Target, Protein E6 from Papillomaviridae: MATEHPRTLEEYCLQFDTTFFNLHISCIFCSRLLNYQDLASFSLKHLSLVFRDSQYYACCRNCCRVSARFEFENHYQCSVQSVNIETVAEKALNCLIVRCYNCLTLLDTAEKYDIVCSGGLFHLVRSQWRGLCRECTPR

Starting binder: QNPSSNEYDLTGTPYKSKYPTEKDVIEKLKSSKKAKNFTVKNLPFKKGEGLSKEEKKIYKKVKEYYEEDEKERKKFLQ

Here is the predicted structure of the unmutated complex.
């Protein structure tokens, strides 16, 4: 009785009895069909499928990056010193959902602690907490 | 029928969820012993600067998406 919309590519495949190799899903932003690397990236970031006009869409890597930039530039609300994040968010750091403001990947516990240990900031963007993931951190 | 189901944005945030605001953050910081450590809204950024022509087209599509996303969210909040 799966009457709900699938949230992830994995749920989509189970609900529609198909496989990752057979997916024909387009990007919500650029309308191009996602290649395997884009599908893998979308899945690894735990992003959610968008249901619009009776179709399911995902987001390719390039559009995900541009979307993250748009959100940061247009929906930035405030920043907090990382030492205060648990107080503000009322959650333990390991339970707090934080996405990268550059690529939207979910930060793991180590990445969130790296921000705290470095004295960095968490940003509230579109009512969601953002930080910079390891892959996007400058060297 | 679909409006009554699990409608959410690209990042998986349900449209019905409580959305924290800057005011909420400031109030929690002011009420804590760490109020003097809070950071105000002054992060520098430049909207759309340095984007390629293709990226600017995508940027505009993202803007359209969020405008439609807000309309969808309002359907769940009425």
């Amino acid at each position: 009785m799966a009457t709900e919309h699938p949230r992830t590519l994995e749920e989509y495949c189970l609900q529609f009895d198909t496989t990752f190799f057979n997916l024909h899903i387009s990007c919500i932003f650029c309308s191009r069909l996602l290649n395997y690397q884009d599908l893998a990236s979308f899945s690894l970031k735990h992003l959610s499928l968008v249901f619009r006009d009776s179709q399911y869409y995902a987001c390719c890597r390039n559009c995900c990056r541009v979307s993250a930039r748009f959100e940061f530039e247009n929906h930035y609300q405030c920043s907090v010193q990382s030492v205060n994040i648990e107080t503000v968010a009322e959650k333990a750091l390991n339970c707090l959902i934080v996405r990268c403001y550059n690529c939207l990947t979910l930060l793991d516990t180590a990445e969130k602690y790296d921000i705290v240990c470095s004295g960095g900031l968490f940003h509230l963007v579109r009512s969601q907490w953002r930080g910079l993931c390891r892959e996007c951190t400058p060297r | 029928q679909n409006p009554s189901s699990n409608e959410y944005d690209l990042t998986g945030t349900p449209y019905k969820s409580k959305y924290p605001t800057e005011k909420d953050v400031i109030e929690k910081l002011k009420s804590s012993k760490k109020a003097k450590n809070f950071t105000v809204k002054n992060l520098p950024f430049k909207k759309g600067e340095g984007l390629s022509k293709e990226e600017k087209k995508i940027y505009k599509k993202v803007k359209e998406y969020y405008e439609e996303d807000e309309k969808e969210r309002k359907k769940f909040l009425q």

All structures and binding effects here are a model's predictions, presumably reasonable but never measured.

## Variant 1

Binder Leu10 rests against target Phe29 and Val50 and shares a backbone hydrogen bond with Ser48, which binder Gly12 grazes. What do Leu10 to Phe and Gly12 to Thr do?

Result: They are predicted to weaken binding, so the starting binder remains the parent, the best design so far. The binder repositions, and Phe10 meets target Phe29 and Cys59 but loses Val50 and the Ser48 bond. Thr12 makes no lasting contact. This loop may tolerate added bulk poorly.

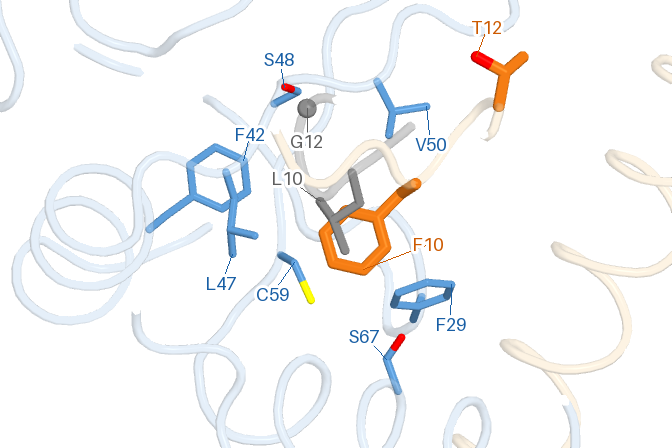
Leu10 to Phe and Gly12 to Thr near target Phe29, Ser48, Val50 and Cys59, with old side chains gray, new ones orange and target residues blue. Here and below, any dashes link polar atoms that lie close in one sampled model; the text goes by what most predictions agree on, which may be fewer bonds.

## Variant 2

Binder Phe45 lies in a loop against target Glu73 and Tyr76. How does Phe45 to Leu fare?

Result: Computed binding holds steady, and the parent stays. Leucine keeps both contacts and adds target Phe72, suggesting that a nonpolar side chain suffices without a ring.

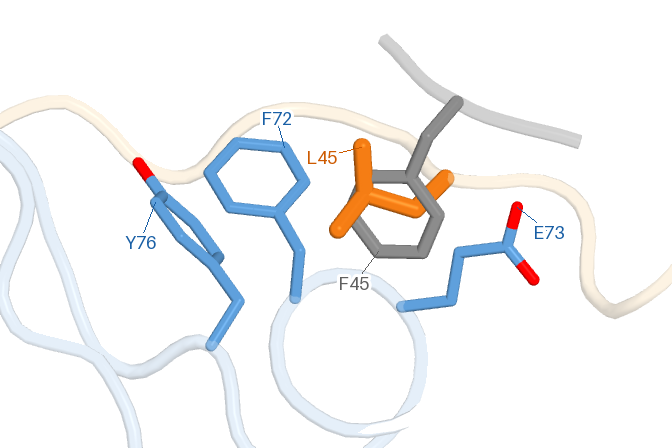
Phe45 to Leu beside target Phe72, Glu73 and Tyr76.

## Variant 3

In the binder's second helix, Glu54 forms a salt bridge with target Arg32. What follows from Glu54 to Asp?

Result: No real change is predicted, and the parent is retained. The shorter acid loses the bridge, which apparently contributes little.

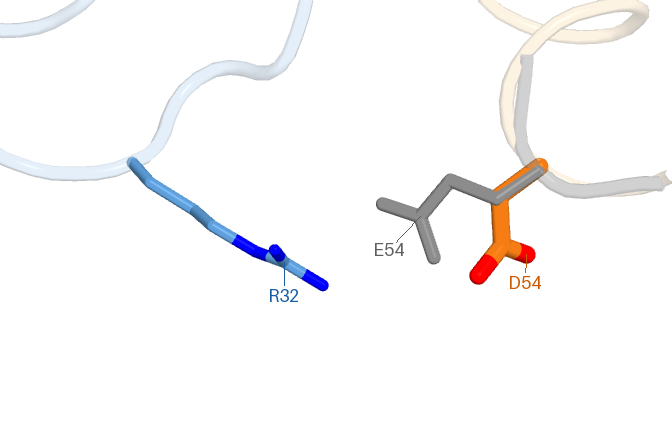
Glu54 to Asp near target Arg32.

## Variant 4

Binder Lys41 brushes target Tyr76, while binder Glu72 has no stable partner. What happens with Lys41 to Arg and Glu72 to Met?

Result: Predicted binding stays level, and neither is kept. Arg41 only skims target Tyr76 and Gln77, and Met72 finds no partner, so the interface gains little.

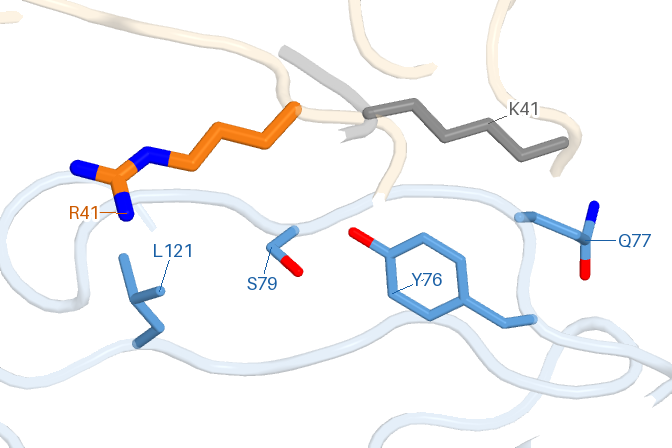
Lys41 to Arg near target Tyr76, Gln77, Ser79 and Leu121.

## Variant 5

Binder Asp9 lightly meets target Ser48, Arg126 and Gln128. Lys28, in the binder's first helix, touches target Val88 and forms a salt bridge with Glu90. What about Asp9 to Gly with Lys28 to Leu?

Result: Computed binding goes down, and the parent stands. Leu28 loses the bridge and merely grazes Val88, while Gly9 only skims Ser48. Lost charge pairing or a floppier loop could be responsible.

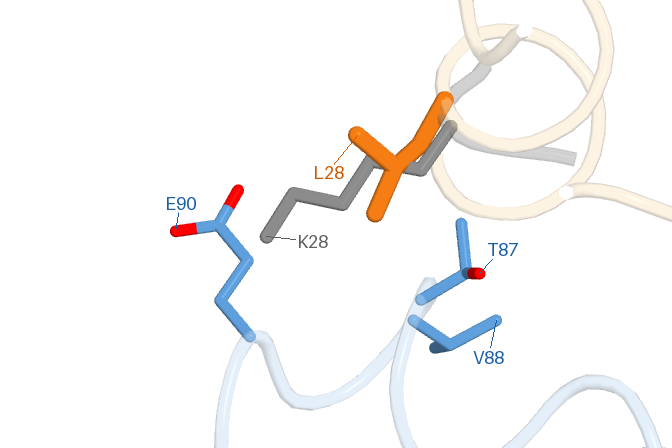
Lys28 to Leu beside target Thr87, Val88 and Glu90.

## Variant 6

The binder's loop residue Leu51 leans on target Arg69. What is the effect of Leu51 to Trp?

Result: The prediction is essentially unchanged, as is the parent. Tryptophan also reaches target Val66, but contacts elsewhere are both gained and lost, perhaps cancelling out.

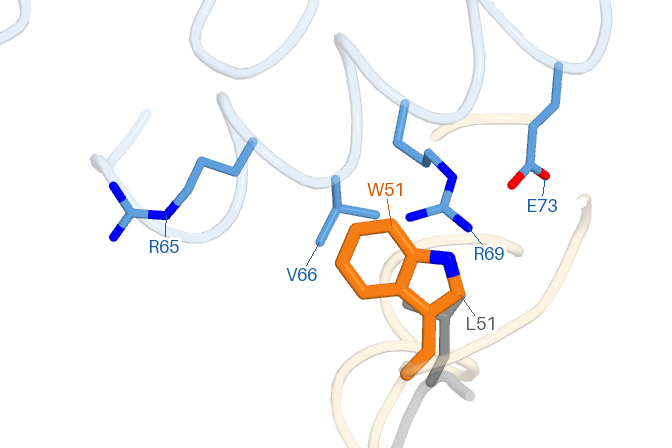
Leu51 to Trp beside target Arg65, Val66, Arg69 and Glu73.

## Variant 7

Val62, in the binder's second helix, sits against target Phe29, Ser67 and Phe70. How does Val62 to Ala compare?

Result: It is predicted to strengthen binding and becomes the parent. Alanine keeps all three partners, so the contacts alone do not explain the gain. It may fit this space more comfortably, and it generally suits helices better than branched valine.

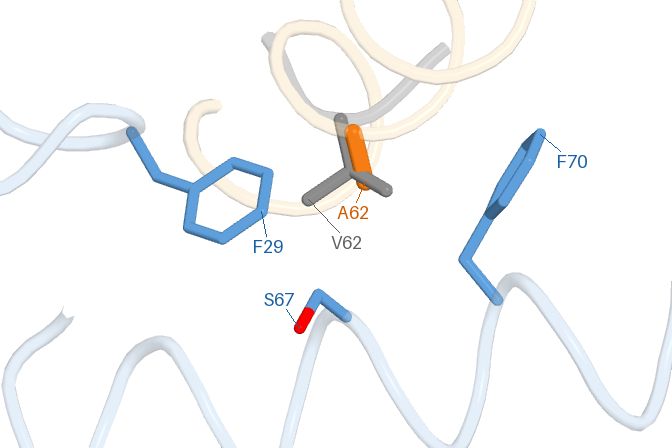
Val62 to Ala among target Phe29, Ser67 and Phe70.

## Variant 8

Near the binder's N-terminus, Pro3 has no regular partner and Asn6 skims target Leu49, Val50 and Phe51. What comes of Pro3 to Phe and Asn6 to Leu?

Result: Neither gain nor loss is predicted, and the parent stays. Both new side chains meet target His5 and Phe51, but nonpolar contacts from a possibly mobile tail may be worth little.

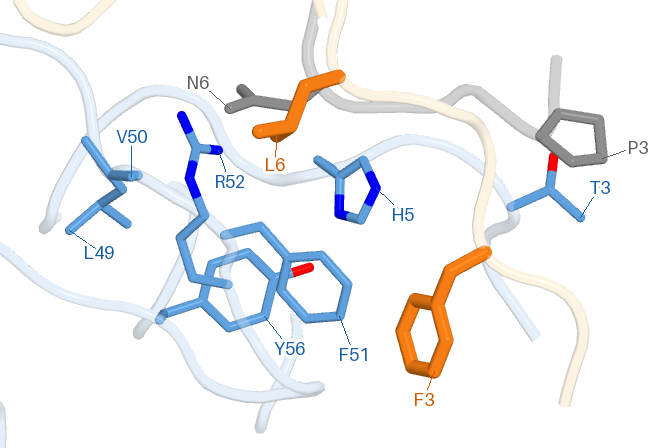
Pro3 to Phe and Asn6 to Leu near target His5, Val50 and Phe51.

## Variant 9

Binder Pro20 touches target Ser127, and its backbone hydrogen bonds to Gln77 and Ser127. In the current parent, binder Lys41 touches target Leu121 and makes backbone bonds to Tyr76 and Ser79. What do Pro20 to Leu and Lys41 to His do?

Result: The pair is predicted to improve binding and is carried forward. Those backbone bonds survive, Leu20 reaches target Leu124 and Trp129, and His41 also nestles against Ser79. Covering that hydrophobic patch with leucine plausibly helps, though neither replacement is tested alone.

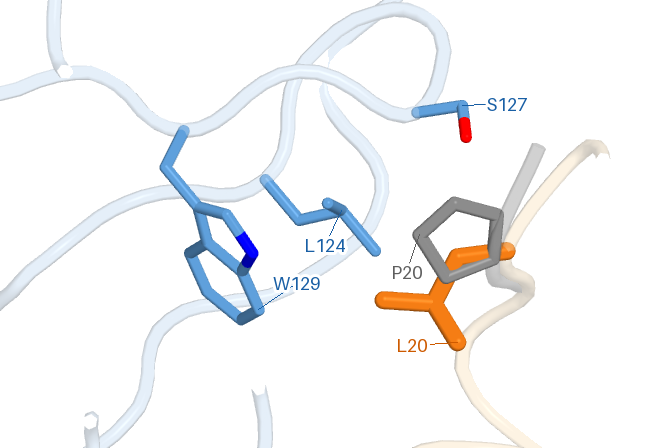
Pro20 to Leu beside target Leu124, Ser127 and Trp129.

## Variant 10

Glu22, in the binder's first helix, contacts target Cys78. What does Glu22 to Lys do?

Result: Computed binding is about the same, so the parent stays. Lysine keeps the contact, suggesting that charge matters little here.

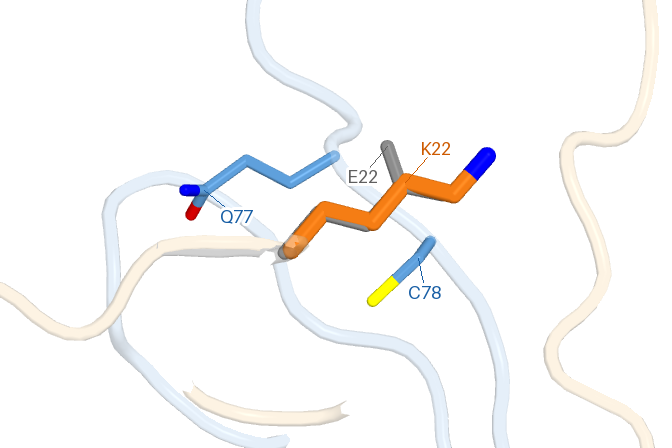
Glu22 to Lys near target Gln77 and Cys78.

## Variant 11

Binder Glu55 touches target Val66 and forms a salt bridge with Arg65. Binder Lys34 and Glu72 graze target Thr87 and Arg52, respectively. How do Lys34 to Arg, Glu55 to Lys and Glu72 to Ser fare?

Result: They leave predicted binding level and are dropped. Lys55 keeps Val66 but loses the bridge, which seems dispensable. Arg34 remains peripheral, and Ser72 has no partner.

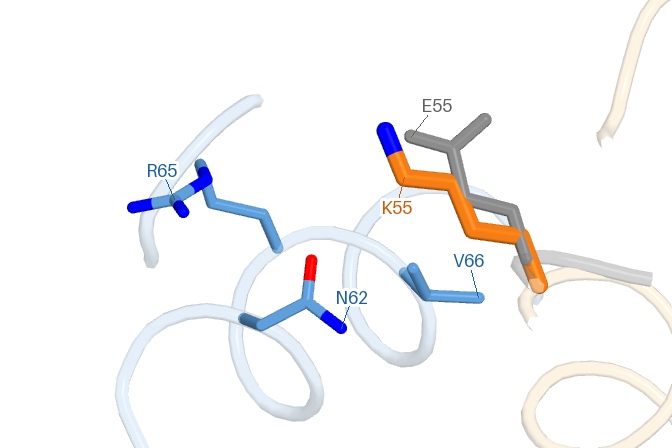
Glu55 to Lys beside target Asn62, Arg65 and Val66.

## Variant 12

Binder Asn6 now lacks a partner, Asp9 has a salt bridge to target Arg126 and a hydrogen bond to Gln128, and binder Lys18 brushes target Ser127. What happens with Asn6 to Arg, Asp9 to Tyr and Lys18 to Leu?

Result: Computed binding goes up, making this the parent. Arg6 touches target Val50 despite the like charge of nearby Arg52, Tyr9 lies against Arg126, and Leu18's backbone bonds to Ser127. An aromatic ring can pair well with arginine, but the credit cannot be divided among the three.

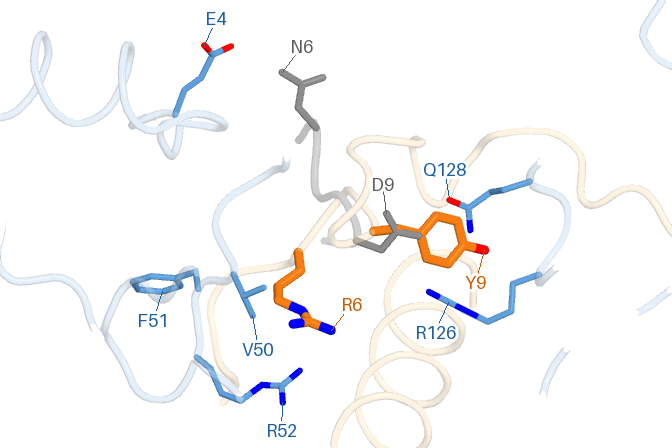
Asn6 to Arg and Asp9 to Tyr near target Val50, Arg52, Arg126 and Gln128.

## Variant 13

Binder Leu10 now sits among target Phe29, Phe42 and Cys59, still backbone-bonded to Ser48, and binder Thr13 touches target Gln128. What about Leu10 to Ser with Thr13 to Gln?

Result: A large loss is predicted, and the parent stands. Gln13 keeps its contact, but Ser10 makes only glancing ones, and binder Tyr9 moves into leucine's place. Small, polar serine probably cannot anchor the loop in this hydrophobic pocket.

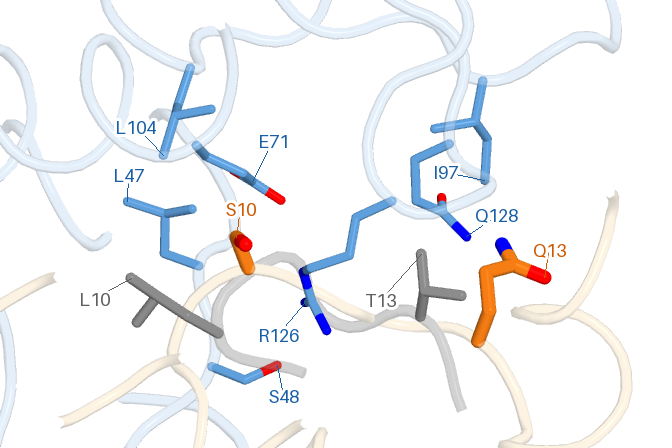
Leu10 to Ser and Thr13 to Gln near target Leu47, Ser48, Arg126 and Gln128.

## Variant 14

Binder Ser4 touches target Phe51, binder Arg6 touches Val50, and Leu18's backbone bonds to target Ser127. What follows from Ser4 to Gly, Arg6 to Phe and Leu18 to Ile?

Result: The trio is predicted to impair binding and is not kept. Gly4 and Phe6 lose their hold on the target, and Ile18 loses the hydrogen bond. Any of these could account for the drop.

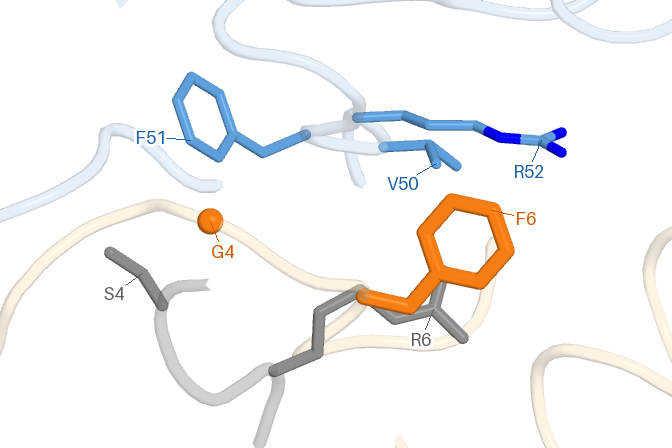
Ser4 to Gly and Arg6 to Phe near target Val50, Phe51 and Arg52, with the old binder overlaid on the new pose.

## Variant 15

Binder Tyr66, in the second helix, contacts target Ser67, Phe70, Glu71 and Arg126. Binder Leu18 bonds to target Ser127, and binder Leu51 meets Arg69. How do Leu18 to Ile, Leu51 to Phe and Tyr66 to Leu compare?

Result: Computed binding goes down sharply, so the parent stays. Leu66 trades target Ser67 for His75, Ile18 again loses its bond, and Phe51 adds target Val66. Since position 51 tolerated tryptophan, the other two replacements are likelier causes.

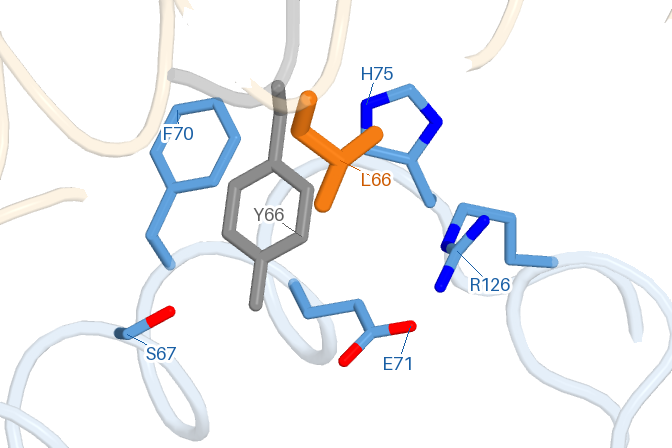
Tyr66 to Leu among target Ser67, Phe70, Glu71, His75 and Arg126.

## Variant 16

In the binder's middle loop, Ala35 grazes target Asn84 and Thr39's backbone bonds to target Gln81. What do Ala35 to Leu and Thr39 to Gln do?

Result: No appreciable change is predicted, and neither is adopted. Leu35 finds no partner. Gln39 touches target Leu121 and bonds by its backbone to Ser79 instead, apparently an even exchange.

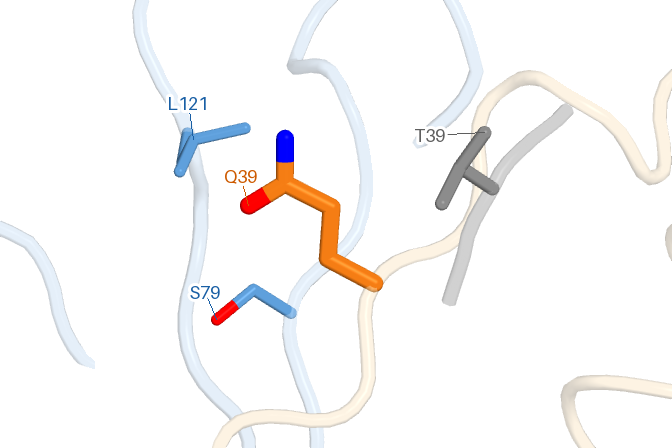
Thr39 to Gln near target Ser79 and Leu121, with the old binder overlaid on the new pose.

## Variant 17

Binder Tyr66 spans target Ser67, Phe70, Glu71 and Arg126. What is the effect of Tyr66 to Gln alone?

Result: It is predicted to weaken binding greatly, and the parent remains. Glutamine meets only target Phe70 and His75, and several of the binder's N-terminal contacts disappear. Taken with the leucine variant, this suggests the site needs tyrosine's broad ring.

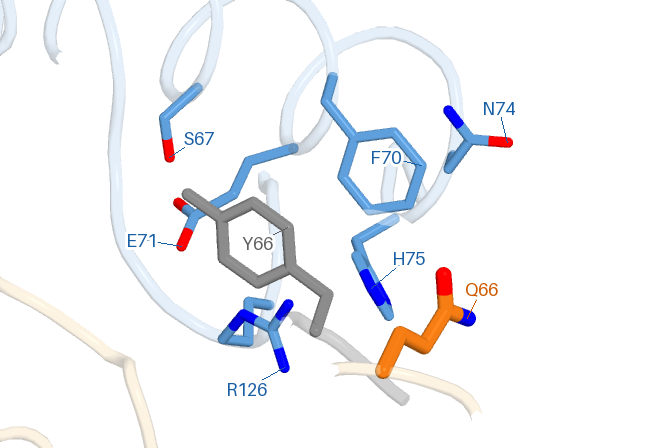
Tyr66 to Gln among target Ser67, Phe70, Glu71, His75 and Arg126.

## Variant 18

The binder's loop residue Tyr8 lies against target Arg7. How does Tyr8 to Glu fare?

Result: This is a predicted loss, leaving the parent in place. Glu8 gains a salt bridge to target Arg126 and a hydrogen bond to Gln128, but approaches negatively charged Glu71, and binder Tyr9 loses Arg126. Repulsion and loop rearrangement may outweigh the new bonds.

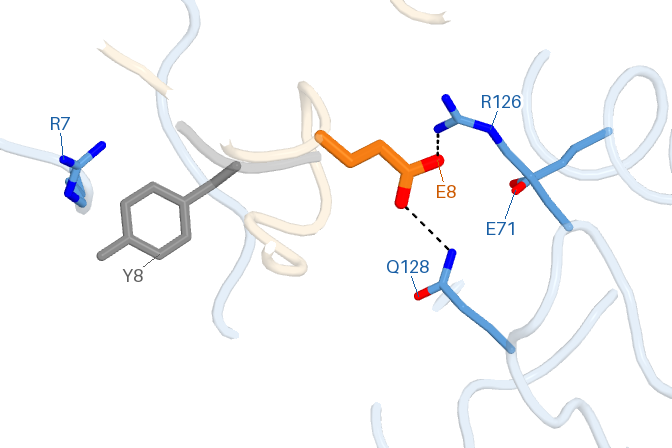
Tyr8 to Glu near target Arg7, Glu71, Arg126 and Gln128.

## Variant 19

Binder Lys47 reaches from a loop to target Glu73 and Asn74. What happens with Lys47 to Gly?

Result: The replacement is predicted to impair binding and is discarded. Glycine only skims Glu73, so lost side-chain contact and added flexibility are both plausible causes.

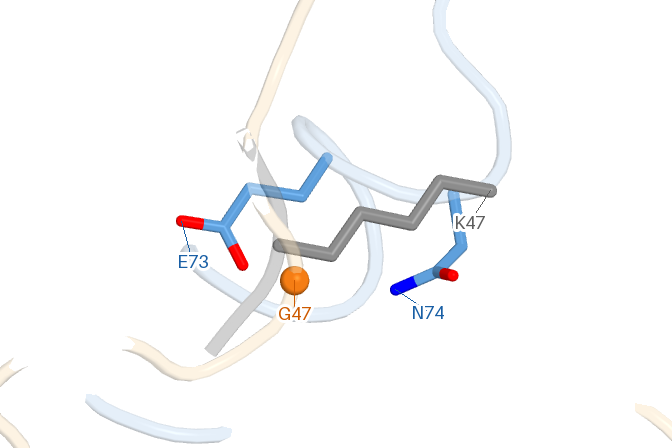
Lys47 to Gly beside target Glu73 and Asn74.

## What the predictions favor

The best design is variant 12, a large predicted gain over the start: QNPSSREYYLTGTPYKSLYLTEKDVIEKLKSSKKAKNFTVHNLPFKKGEGLSKEEKKIYKKAKEYYEEDEKERKKFLQ

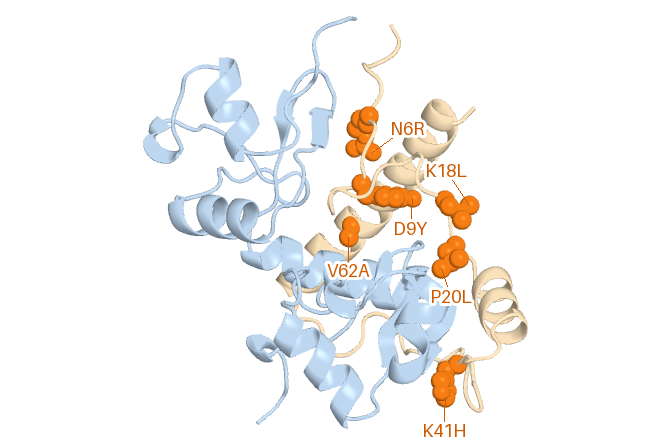
The final complex, with the target pale blue, the binder pale orange and side chains that differ from the start as orange spheres.

This design carries Asn6 to Arg, Asp9 to Tyr, Lys18 to Leu, Pro20 to Leu, Lys41 to His and Val62 to Ala. Only the last improves predicted binding in a test of its own.

Single replacements favor tyrosine at binder position 66, between target Phe70 and Arg126, and small alanine at 62, against target Phe29 and Phe70. They also favor keeping binder Tyr8 beside target Arg7 and binder Lys47 beside target Glu73 and Asn74. Combined replacements point less certainly to leucine at 10 for the target's Phe29, Phe42 and Cys59 pocket, leucine at 20 for its Leu124 and Trp129, and a backbone bond from binder Leu18 to target Ser127.

Binder positions 22, 45, 51, 54 and 55 appear tolerant, and extra contacts or salt bridges do not by themselves assure a predicted gain. The predictions argue against removing the ring at 66, placing an acid at 8 or glycine at 47, and probably against a small polar or bulkier aromatic side chain at 10.